# Editing a minibinder against a bacterial AMP-binding protein

The target is an AMP-binding protein from Gammaproteobacteria, possibly just one domain of it: DAIALCLGDQSISYAELNRQANRLAHHLIGQGIGPEVLVGVAVERSFDMVVSLLAVLKAGGAYVPLDPQYPRERLLHMLEDSGVRLVLTQSHVAMPLPEGMATVDLADALLALCPESDPQVTVFPQNLA

The starting design is an 87-residue minibinder: SENYRRSATFERNGRRLEARIDGDRMIATLDGRPLLVIKDTPFSPDAPITEDVEIALPDLSASAKRALIIAVNRKTEELLIYSARPQ

This is the structural model for those sequences.
């Protein structure tokens, strides 16, 4: 219930942020994300960006930020150099991606089917101590 | 407003992660040991730490190799994102 972030006249609670990040993390794990796996984050500044970053870390992966406002050549260069094989996207954000790049749209209805539980075995003491 | 959160503590796997703003820098420790803190805000230009910046530290996954430290400038509403890891 505690408010974690406010952007403009909108706010998100810590609990809701964690629930959304957990759902995305479970989905990413199912896509093969884990240690040593890079995930591109092509998400505009929003609560969804924070959710994306948290979810990648909760899945054990590492993120590569991809600003949709960068020139196409720069974005393609970053993707080729980093070895990113999966990019988190938003349908309302145009992103020039290489053909065949795997994507996960944050608005995908299948995310609602993913668990809201923490994907890791250990959480801090309020849960496991 | 005048009660901006300039420091915060997480508990993680029996470990204590602390983050604080010191002037224009974000400082983090794990069980008192300094961590390497990198400004990791997606997209440029980087937003600076000013007196209007406060820490909002969501609960992080225990298995992550690094902690994500999230801060917000309450006047401009810019997000400032840092990662912290062992040196």
């Amino acid at each position: 219930d505690a408010i974690a972030l406010c952007l403009g006249d909108q706010s998100i609670s810590y609990a809701e942020l964690n629930r959304q990040a957990n759902r995305l993390a479970h989905h990413l794990i199912g896509q093969g994300i884990g240690p040593e796996v890079l995930v591109g984050v092509a998400v505009e500044r929003s609560f969804d960006m924070v959710v994306s970053l948290l979810a990648v870390l909760k899945a054990g992966g590492a993120y590569v930020p991809l600003d949709p406002q960068y020139p196409r050549e720069r974005l393609l260069h970053m993707l080729e150099d980093s070895g990113v094989r999966l990019v988190l996207t938003q349908s309302h954000v145009a992103m020039p991606l290489p053909e065949g790049m795997a994507t996960v749209d944050l608005a995908d209805a299948l995310l609602a089917l993913c668990p809201e539980s923490d994907p890791q075995v250990t959480v801090f003491p309020q849960n496991l101590a | 407003s005048e009660n901006y959160r300039r420091s915060a503590t997480f508990e993680r796997n029996g470990r204590r992660l602390e983050a604080r703003i010191d002037g224009d820098r974000m400082i983090a420790t794990l069980d008192g040991r300094p961590l390497l803190v990198i400004k990791d805000t997606p997209f440029s230009p980087d937003a600076p730490i000013t007196e209007d910046v406060e820490i909002a530290l969501p609960d992080l996954s225990a298995s992550a190799k690094r902690a994500l430290i999230i801060a917000v400038n309450r006047k401009t509403e810019e997000l400032l994102i840092y990662s912290a890891r062992p040196q």

The site includes a greasy stretch of target helix (M49, V50, L53, L54, L57), with the target's L7 and Y63 on nearby strands and R45 and P65 on loops. The binder meets it with both strands and loops.

Every structure and binding effect here is computed, not measured. Each mutant is compared with the parent, the best design so far, and edits always name binder residues.

## F43→L + S63→D

Loop residue F43 lies against the target's E44, R45, M49, D67 and P68, while S63 grazes target K58. What do a leucine and an aspartate do here?

Prediction: Binding is stronger, and this mutant becomes the parent. The pose shifts. L43 nestles against the target's M49, L53, Y63 and P65, and its backbone hydrogen-bonds to target R45. D63 meets target N127, and binder R5 gains a hydrogen bond to target Y14. Leucine may fit the greasy patch better than a rigid ring, though neither edit is tested alone.

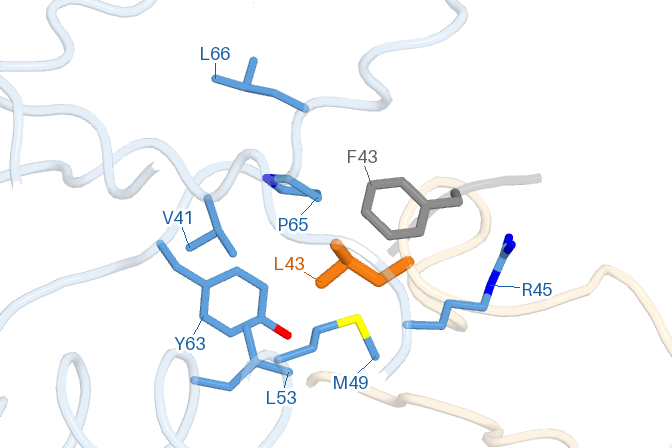
F43→L near target R45, M49, L53, Y63 and P65, with the old side chain gray, the new one orange and target residues blue. Here and below, any dashes link polar atoms that lie close in one sampled model; only those that persist from model to model count as bonds in the text.

## R5→M + T41→V

R5 hydrogen-bonds to target Y14, and T41 has no consistent target contact. Can both become nonpolar?

Prediction: The mutant is a far poorer predicted binder, with no reliable pose. Methionine cannot donate arginine's hydrogen bond, which may be the cause, but T41→V could also disturb its loop.

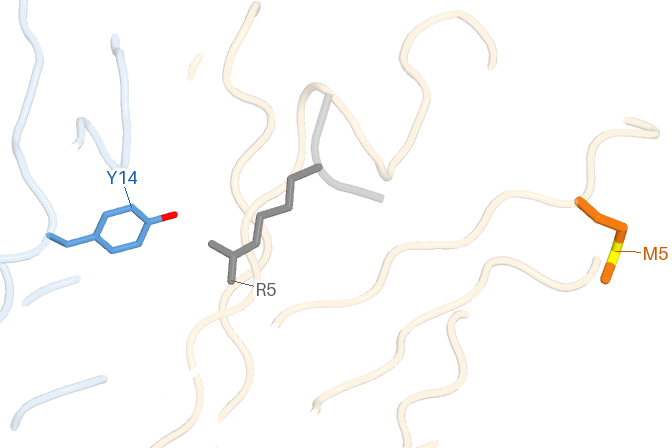
R5→M beside target Y14, overlaid on the parent's pose.

## S44→K + P45→D

S44 brushes target R45, and binder P45 rests against it. What happens when both become charged?

Prediction: The pair is computed to be strongly unfavorable. D45 forms a salt bridge with target R45, and K44 finds no regular partner. The pose moves, and binder L43 loses the target's L53, Y63 and P65. The salt bridge apparently cannot repay that lost packing.

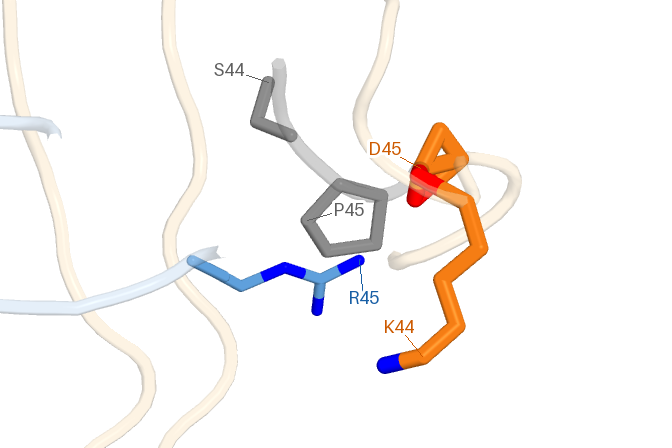
S44→K and P45→D with target R45.

## D40→K + R74→K

D40 lies against target Y63 and hydrogen-bonds to it, while R74 only skims target C6. Does lysine suit these loop positions?

Prediction: Binding is much weaker, and no dependable pose emerges. Lysine reverses D40's charge and cannot accept a hydrogen bond from tyrosine. That is a plausible cause, although R74→K may contribute.

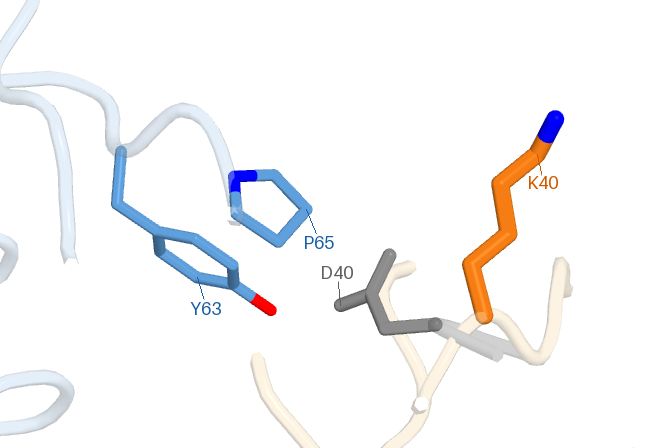
D40→K near target Y63 and P65, overlaid on the parent's pose.

## A62→K

The small loop residue A62 sits against target V121. How does a long, charged side chain fare?

Prediction: This edit is predicted to weaken binding. K62 leaves V121 and only grazes target K58, while binder K65 loses target A129. In this parent, lysine seems to give up small packing contacts for little return.

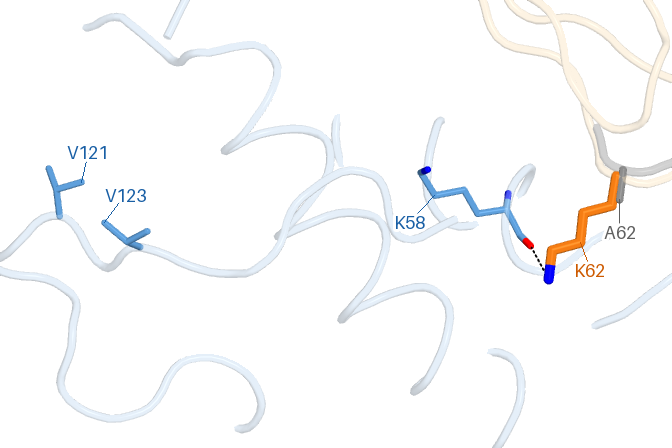
A62→K with target K58, V121 and V123.

## D63→E + R74→D

D63 touches target N127, and R74 has only its faint contact with target C6. What comes of lengthening the acid and reversing the arginine's charge?

Prediction: The combination is computed to be highly unfavorable and yields no trustworthy pose. The modest contacts at stake do not explain this. Both mutants that replace R74 fare badly, but each carries another edit.

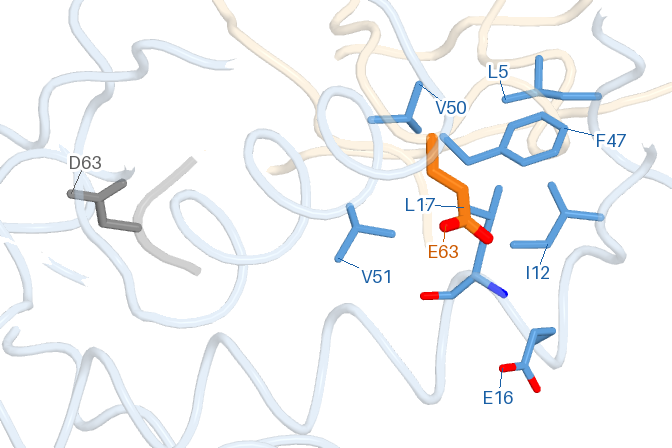
D63→E overlaid on the parent's pose, with target residues including L5, L17, F47 and V50.

## K65→R

K65 forms a salt bridge with target E36 and lies along target N127 and A129. Can arginine do the same job?

Prediction: Binding is weaker. R65 hardly reaches E36, and the other contacts disappear. The charge is unchanged, so arginine's broader, flat tip probably fits this spot less well.

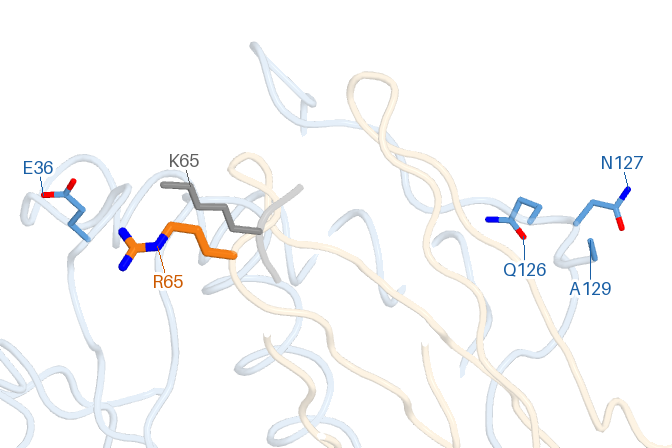
K65→R with target E36, N127 and A129.

## L43→Y + E77→G

L43 sits among the target's M49, L53, Y63 and P65. Strand residue E77 touches target L7 and hydrogen-bonds to the backbone of target G8. What do tyrosine and glycine make of these places?

Prediction: Together they are predicted to weaken binding sharply. Y43 keeps only M49, and G77 makes just glancing contacts. Binder R5 also loses target Y14, and binder L68 loses target Y63. Like the original phenylalanine, tyrosine may be too bulky for leucine's niche, while glycine may loosen the strand.

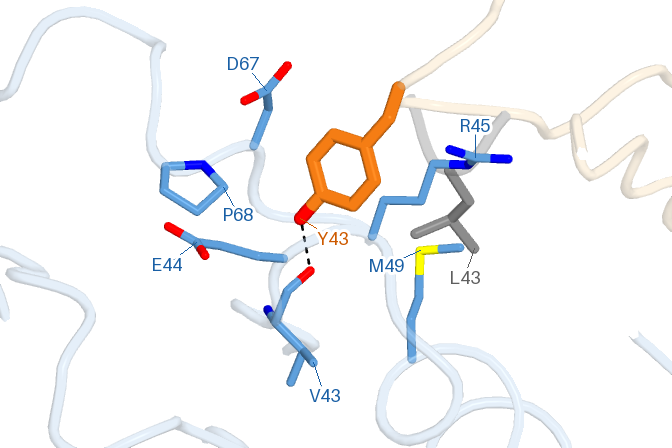
L43→Y near target R45, M49, D67 and P68, with the parent overlaid on the mutant's pose.

## L79→D

L79 reaches from a strand to target L7. Can an acid take its place?

Prediction: Predicted binding is far weaker, with no credible pose. Aspartate is about leucine's size, but burying its charge against a greasy surface probably costs too much lost hydration.

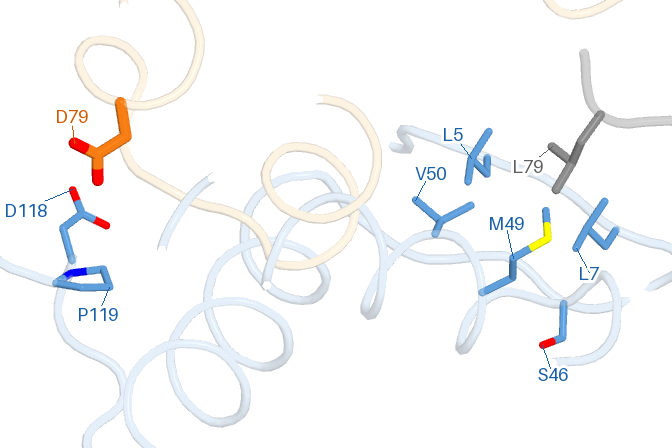
L79→D near target L5, L7, M49 and V50, overlaid on the parent's pose.

## D40→L + K65→T

D40 hydrogen-bonds to target Y63, and K65 pairs with target E36. What if both lose their charge?

Prediction: This is a much poorer predicted binder, and its pose is uncertain. Leucine's side chain cannot make the hydrogen bond, nor threonine the salt bridge. Either loss could matter, as the earlier edits at these positions also suggest.

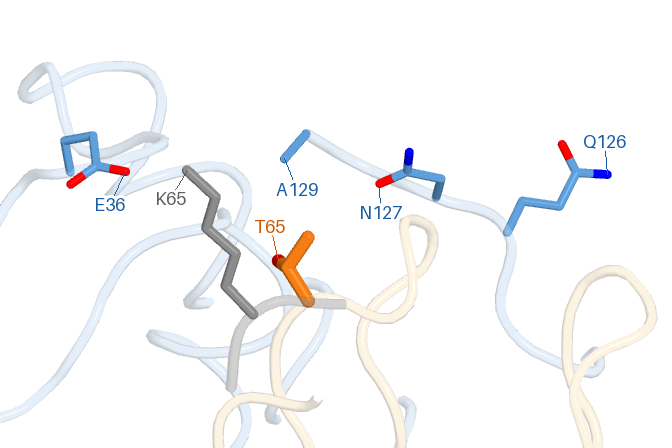
K65→T with target E36, N127 and A129.

## A56→L + D63→W

A56 hydrogen-bonds through its backbone to target Y14, and D63 touches target N127. How does the interface respond to larger side chains?

Prediction: The edits are computed to be very unfavorable. L56 meets target A4, and W63 meets target K58 and A59. But the binder shifts, pulling its L43 off the target's L53, Y63 and P65. The extra bulk may favor a seating that sacrifices this packing.

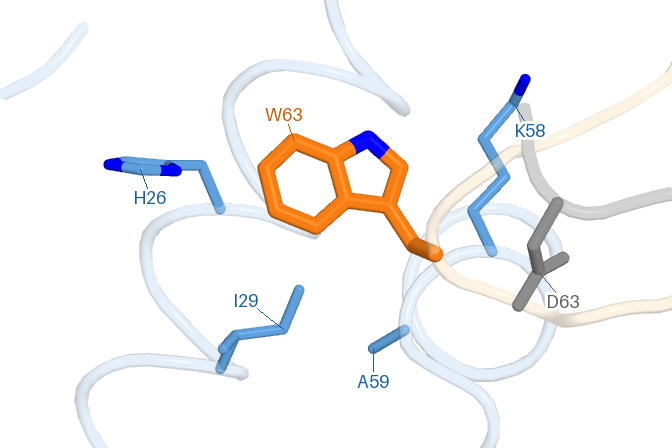
D63→W near target K58 and A59, with the parent overlaid on the mutant's pose.

## D59→H

Strand residue D59 lies against the target's L54 and L57. What does histidine do there?

Prediction: This single edit is predicted to strengthen binding greatly, giving a new parent. H59 keeps both leucines and adds target K58. Binder L79 gains target V50, and binder R12 no longer sits close to the like charge of K58. A mostly neutral ring probably suits the leucines better than a carboxylate, while remaining polar enough to lie beside lysine.

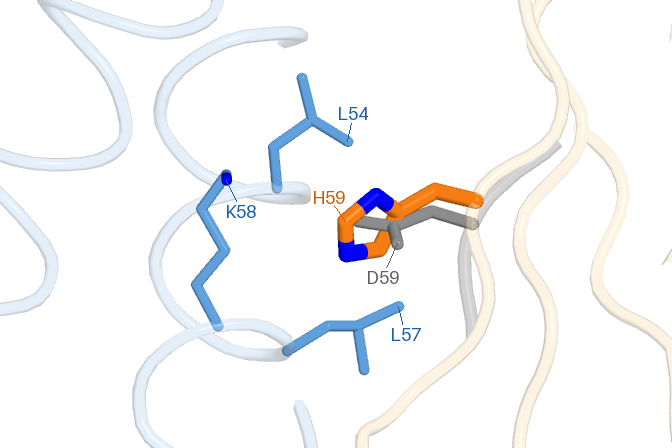
D59→H with target L54, L57 and K58.

## R12→Y + I70→L

R12 now just grazes target K58, and I70 rests on target V50. What follows from an aromatic at one and an isomer at the other?

Prediction: Binding is much weaker. Y12 has no lasting contact, while L70 stays on V50. Binder A56, K65 and L79 lose target L5, N127 and L7, respectively. Leucine's different branching might alter how the sheet sits, but the contacts do not clearly explain so large a drop.

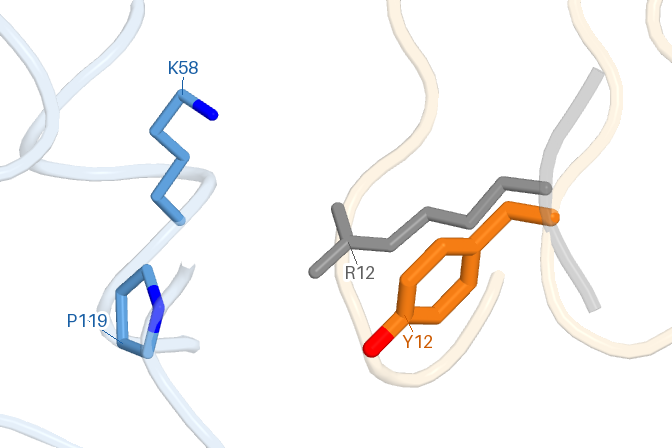
R12→Y with target K58 and P119.

## P58→V + V72→T

Both positions are on strands. P58 has no steady partner on the target, and V72 touches target L5. How do valine and threonine compare?

Prediction: The pair is computed to be favorable and is carried forward as the parent. V58 still has no steady partner, and T72 only brushes the target's L5, C6 and L7. Binder L57 loses target Y14, and binder L79 loses target L7, so contacts do not explain the gain. Replacing proline restores a backbone NH and may regularize the strand, though the edits are not separated.

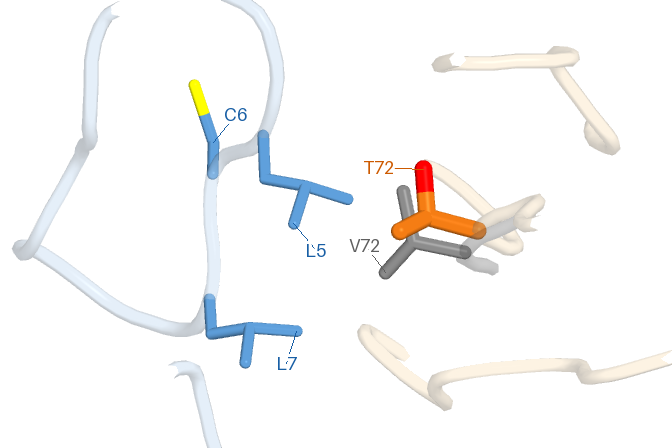
V72→T with target L5, C6 and L7.

## S44→L + H59→L

S44 skims target R45, while H59 spans the target's L54, L57 and K58. What does leucine bring to each?

Prediction: The mutant is a poorer predicted binder. L44 reaches target R45 and M49, but L59 keeps only L54. Binder E77 gains hydrogen bonds, while binder R5 loses those to the target backbone and binder L43 loses its bond to R45. Greasiness alone may not replace histidine's reach, although L44 could share the blame.

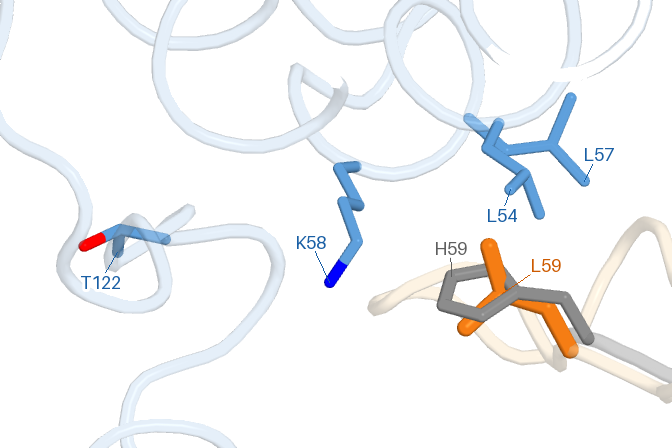
H59→L with target L54, L57 and K58.

## L68→I

Strand residue L68 contacts the target's L53, L54, L57 and Y63. Does its branching matter?

Prediction: Binding is essentially unchanged, and the parent stays. I68 keeps all of these but L54, and binder L57 regains target Y14. This patch seems to accept either hydrophobic shape.

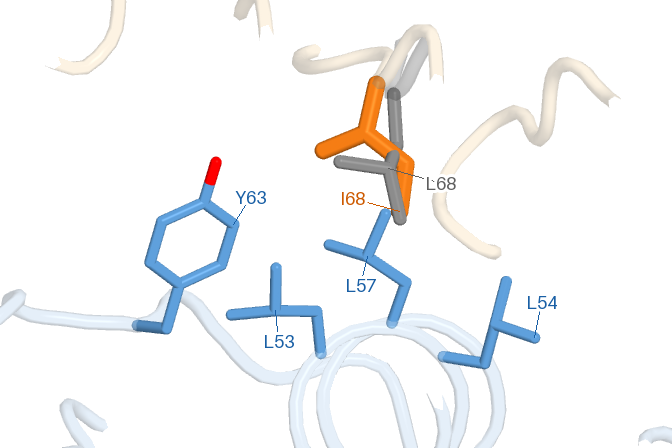
L68→I with target L53, L54, L57 and Y63.

## F10→P + P42→A

F10 is on a strand with no regular target contact. P42 lies against the target's P65, D67 and Y70. What happens when one position gains a proline and the other loses one?

Prediction: These edits are predicted to weaken binding. P10 finds no partner, and A42 keeps only P65. Binder L79 regains target L7, but binder R5 loses its bonds to the target backbone. Alanine covers less surface, and proline may distort the strand, so either could be responsible.

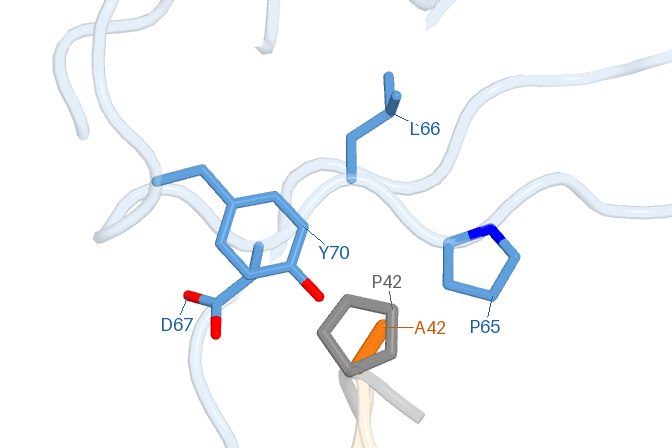
P42→A with target P65, D67 and Y70.

## P42→Y + A62→K

P42 touches the target's P65, D67 and Y70, and in this parent A62 merely grazes target L57. How do tyrosine and lysine fare together?

Prediction: Predicted binding is about the same, so the parent is kept. Y42 retains P65 and Y70, and K62 lies against target K58 and G60. A62→K was unfavorable earlier, but alanine now has less contact to lose. Alternatively, tyrosine may offset a cost.

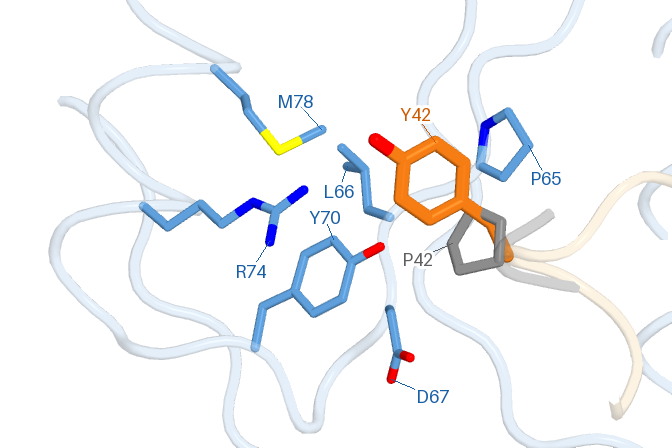
P42→Y with target P65, D67 and Y70.

## L68→Q + L79→F

L68 sits on the target's L53, L54, L57 and Y63, and L79 on target V50. What do a polar amide and an aromatic ring do here?

Prediction: This is a far poorer predicted binder. Q68 loses L54 but hydrogen-bonds to Y63, and F79 spreads across the target's L5, L7, S46, F47, M49 and V50. Binder R5 loses its bonds to the target backbone, and binder A56 loses target L5. Despite the new contacts, burying an amide among leucines may be costly, or the ring may wedge the partners apart.

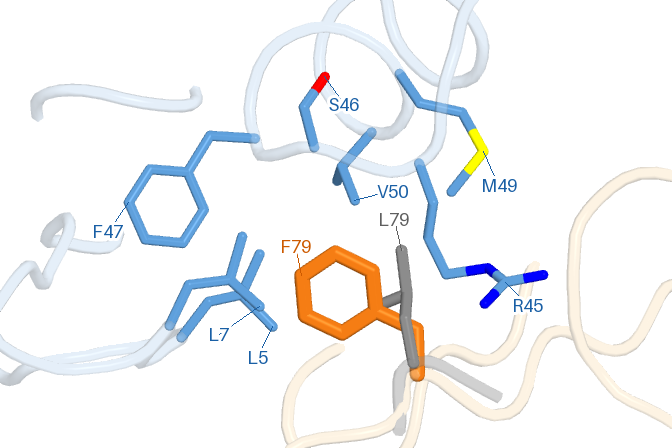
L79→F with target L5, L7, F47, M49 and V50.

## What this target wants from a binder

The best design carries F43→L + S63→D + D59→H + P58→V + V72→T. Its predicted binding is far stronger than the starting design's, and its interface is modelled with confidence.

Its sequence is: SENYRRSATFERNGRRLEARIDGDRMIATLDGRPLLVIKDTPLSPDAPITEDVEIALVHLSADAKRALIIATNRKTEELLIYSARPQ

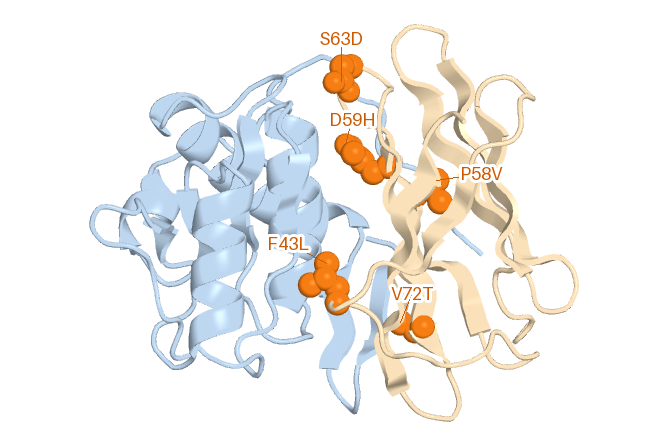
The final complex, with the target pale blue, the binder pale orange and side chains that differ from the start as orange spheres.

The predictions favor medium-sized aliphatic side chains over the target's greasy helix. Binder L43 covers target M49, L53, Y63 and P65. Binder L68, or isoleucine there, covers target L53, L57 and Y63. Binder I70 and L79 rest on target V50, and binder I81 on target M49 and L53. At binder position 59, where the target's L54 and L57 meet K58, histidine gives the clearest gain from a single edit.

Around this core, the predictions favor keeping binder R5 bonded to target Y14 and the backbone of I3 and A4, and binder D40 bonded to target Y63. Binder position 42 seems to want a ring against target P65 and Y70. The evidence for these positions comes from paired edits, so it is less certain.

The predictions argue against a charge at binder position 79, and mutants with aromatics at 43 or 79 or a polar residue at 68 also fare poorly. Above all, a new salt bridge or wider contact patch is not predicted to pay when it comes with the loss of L43's packing or R5's hydrogen bonds.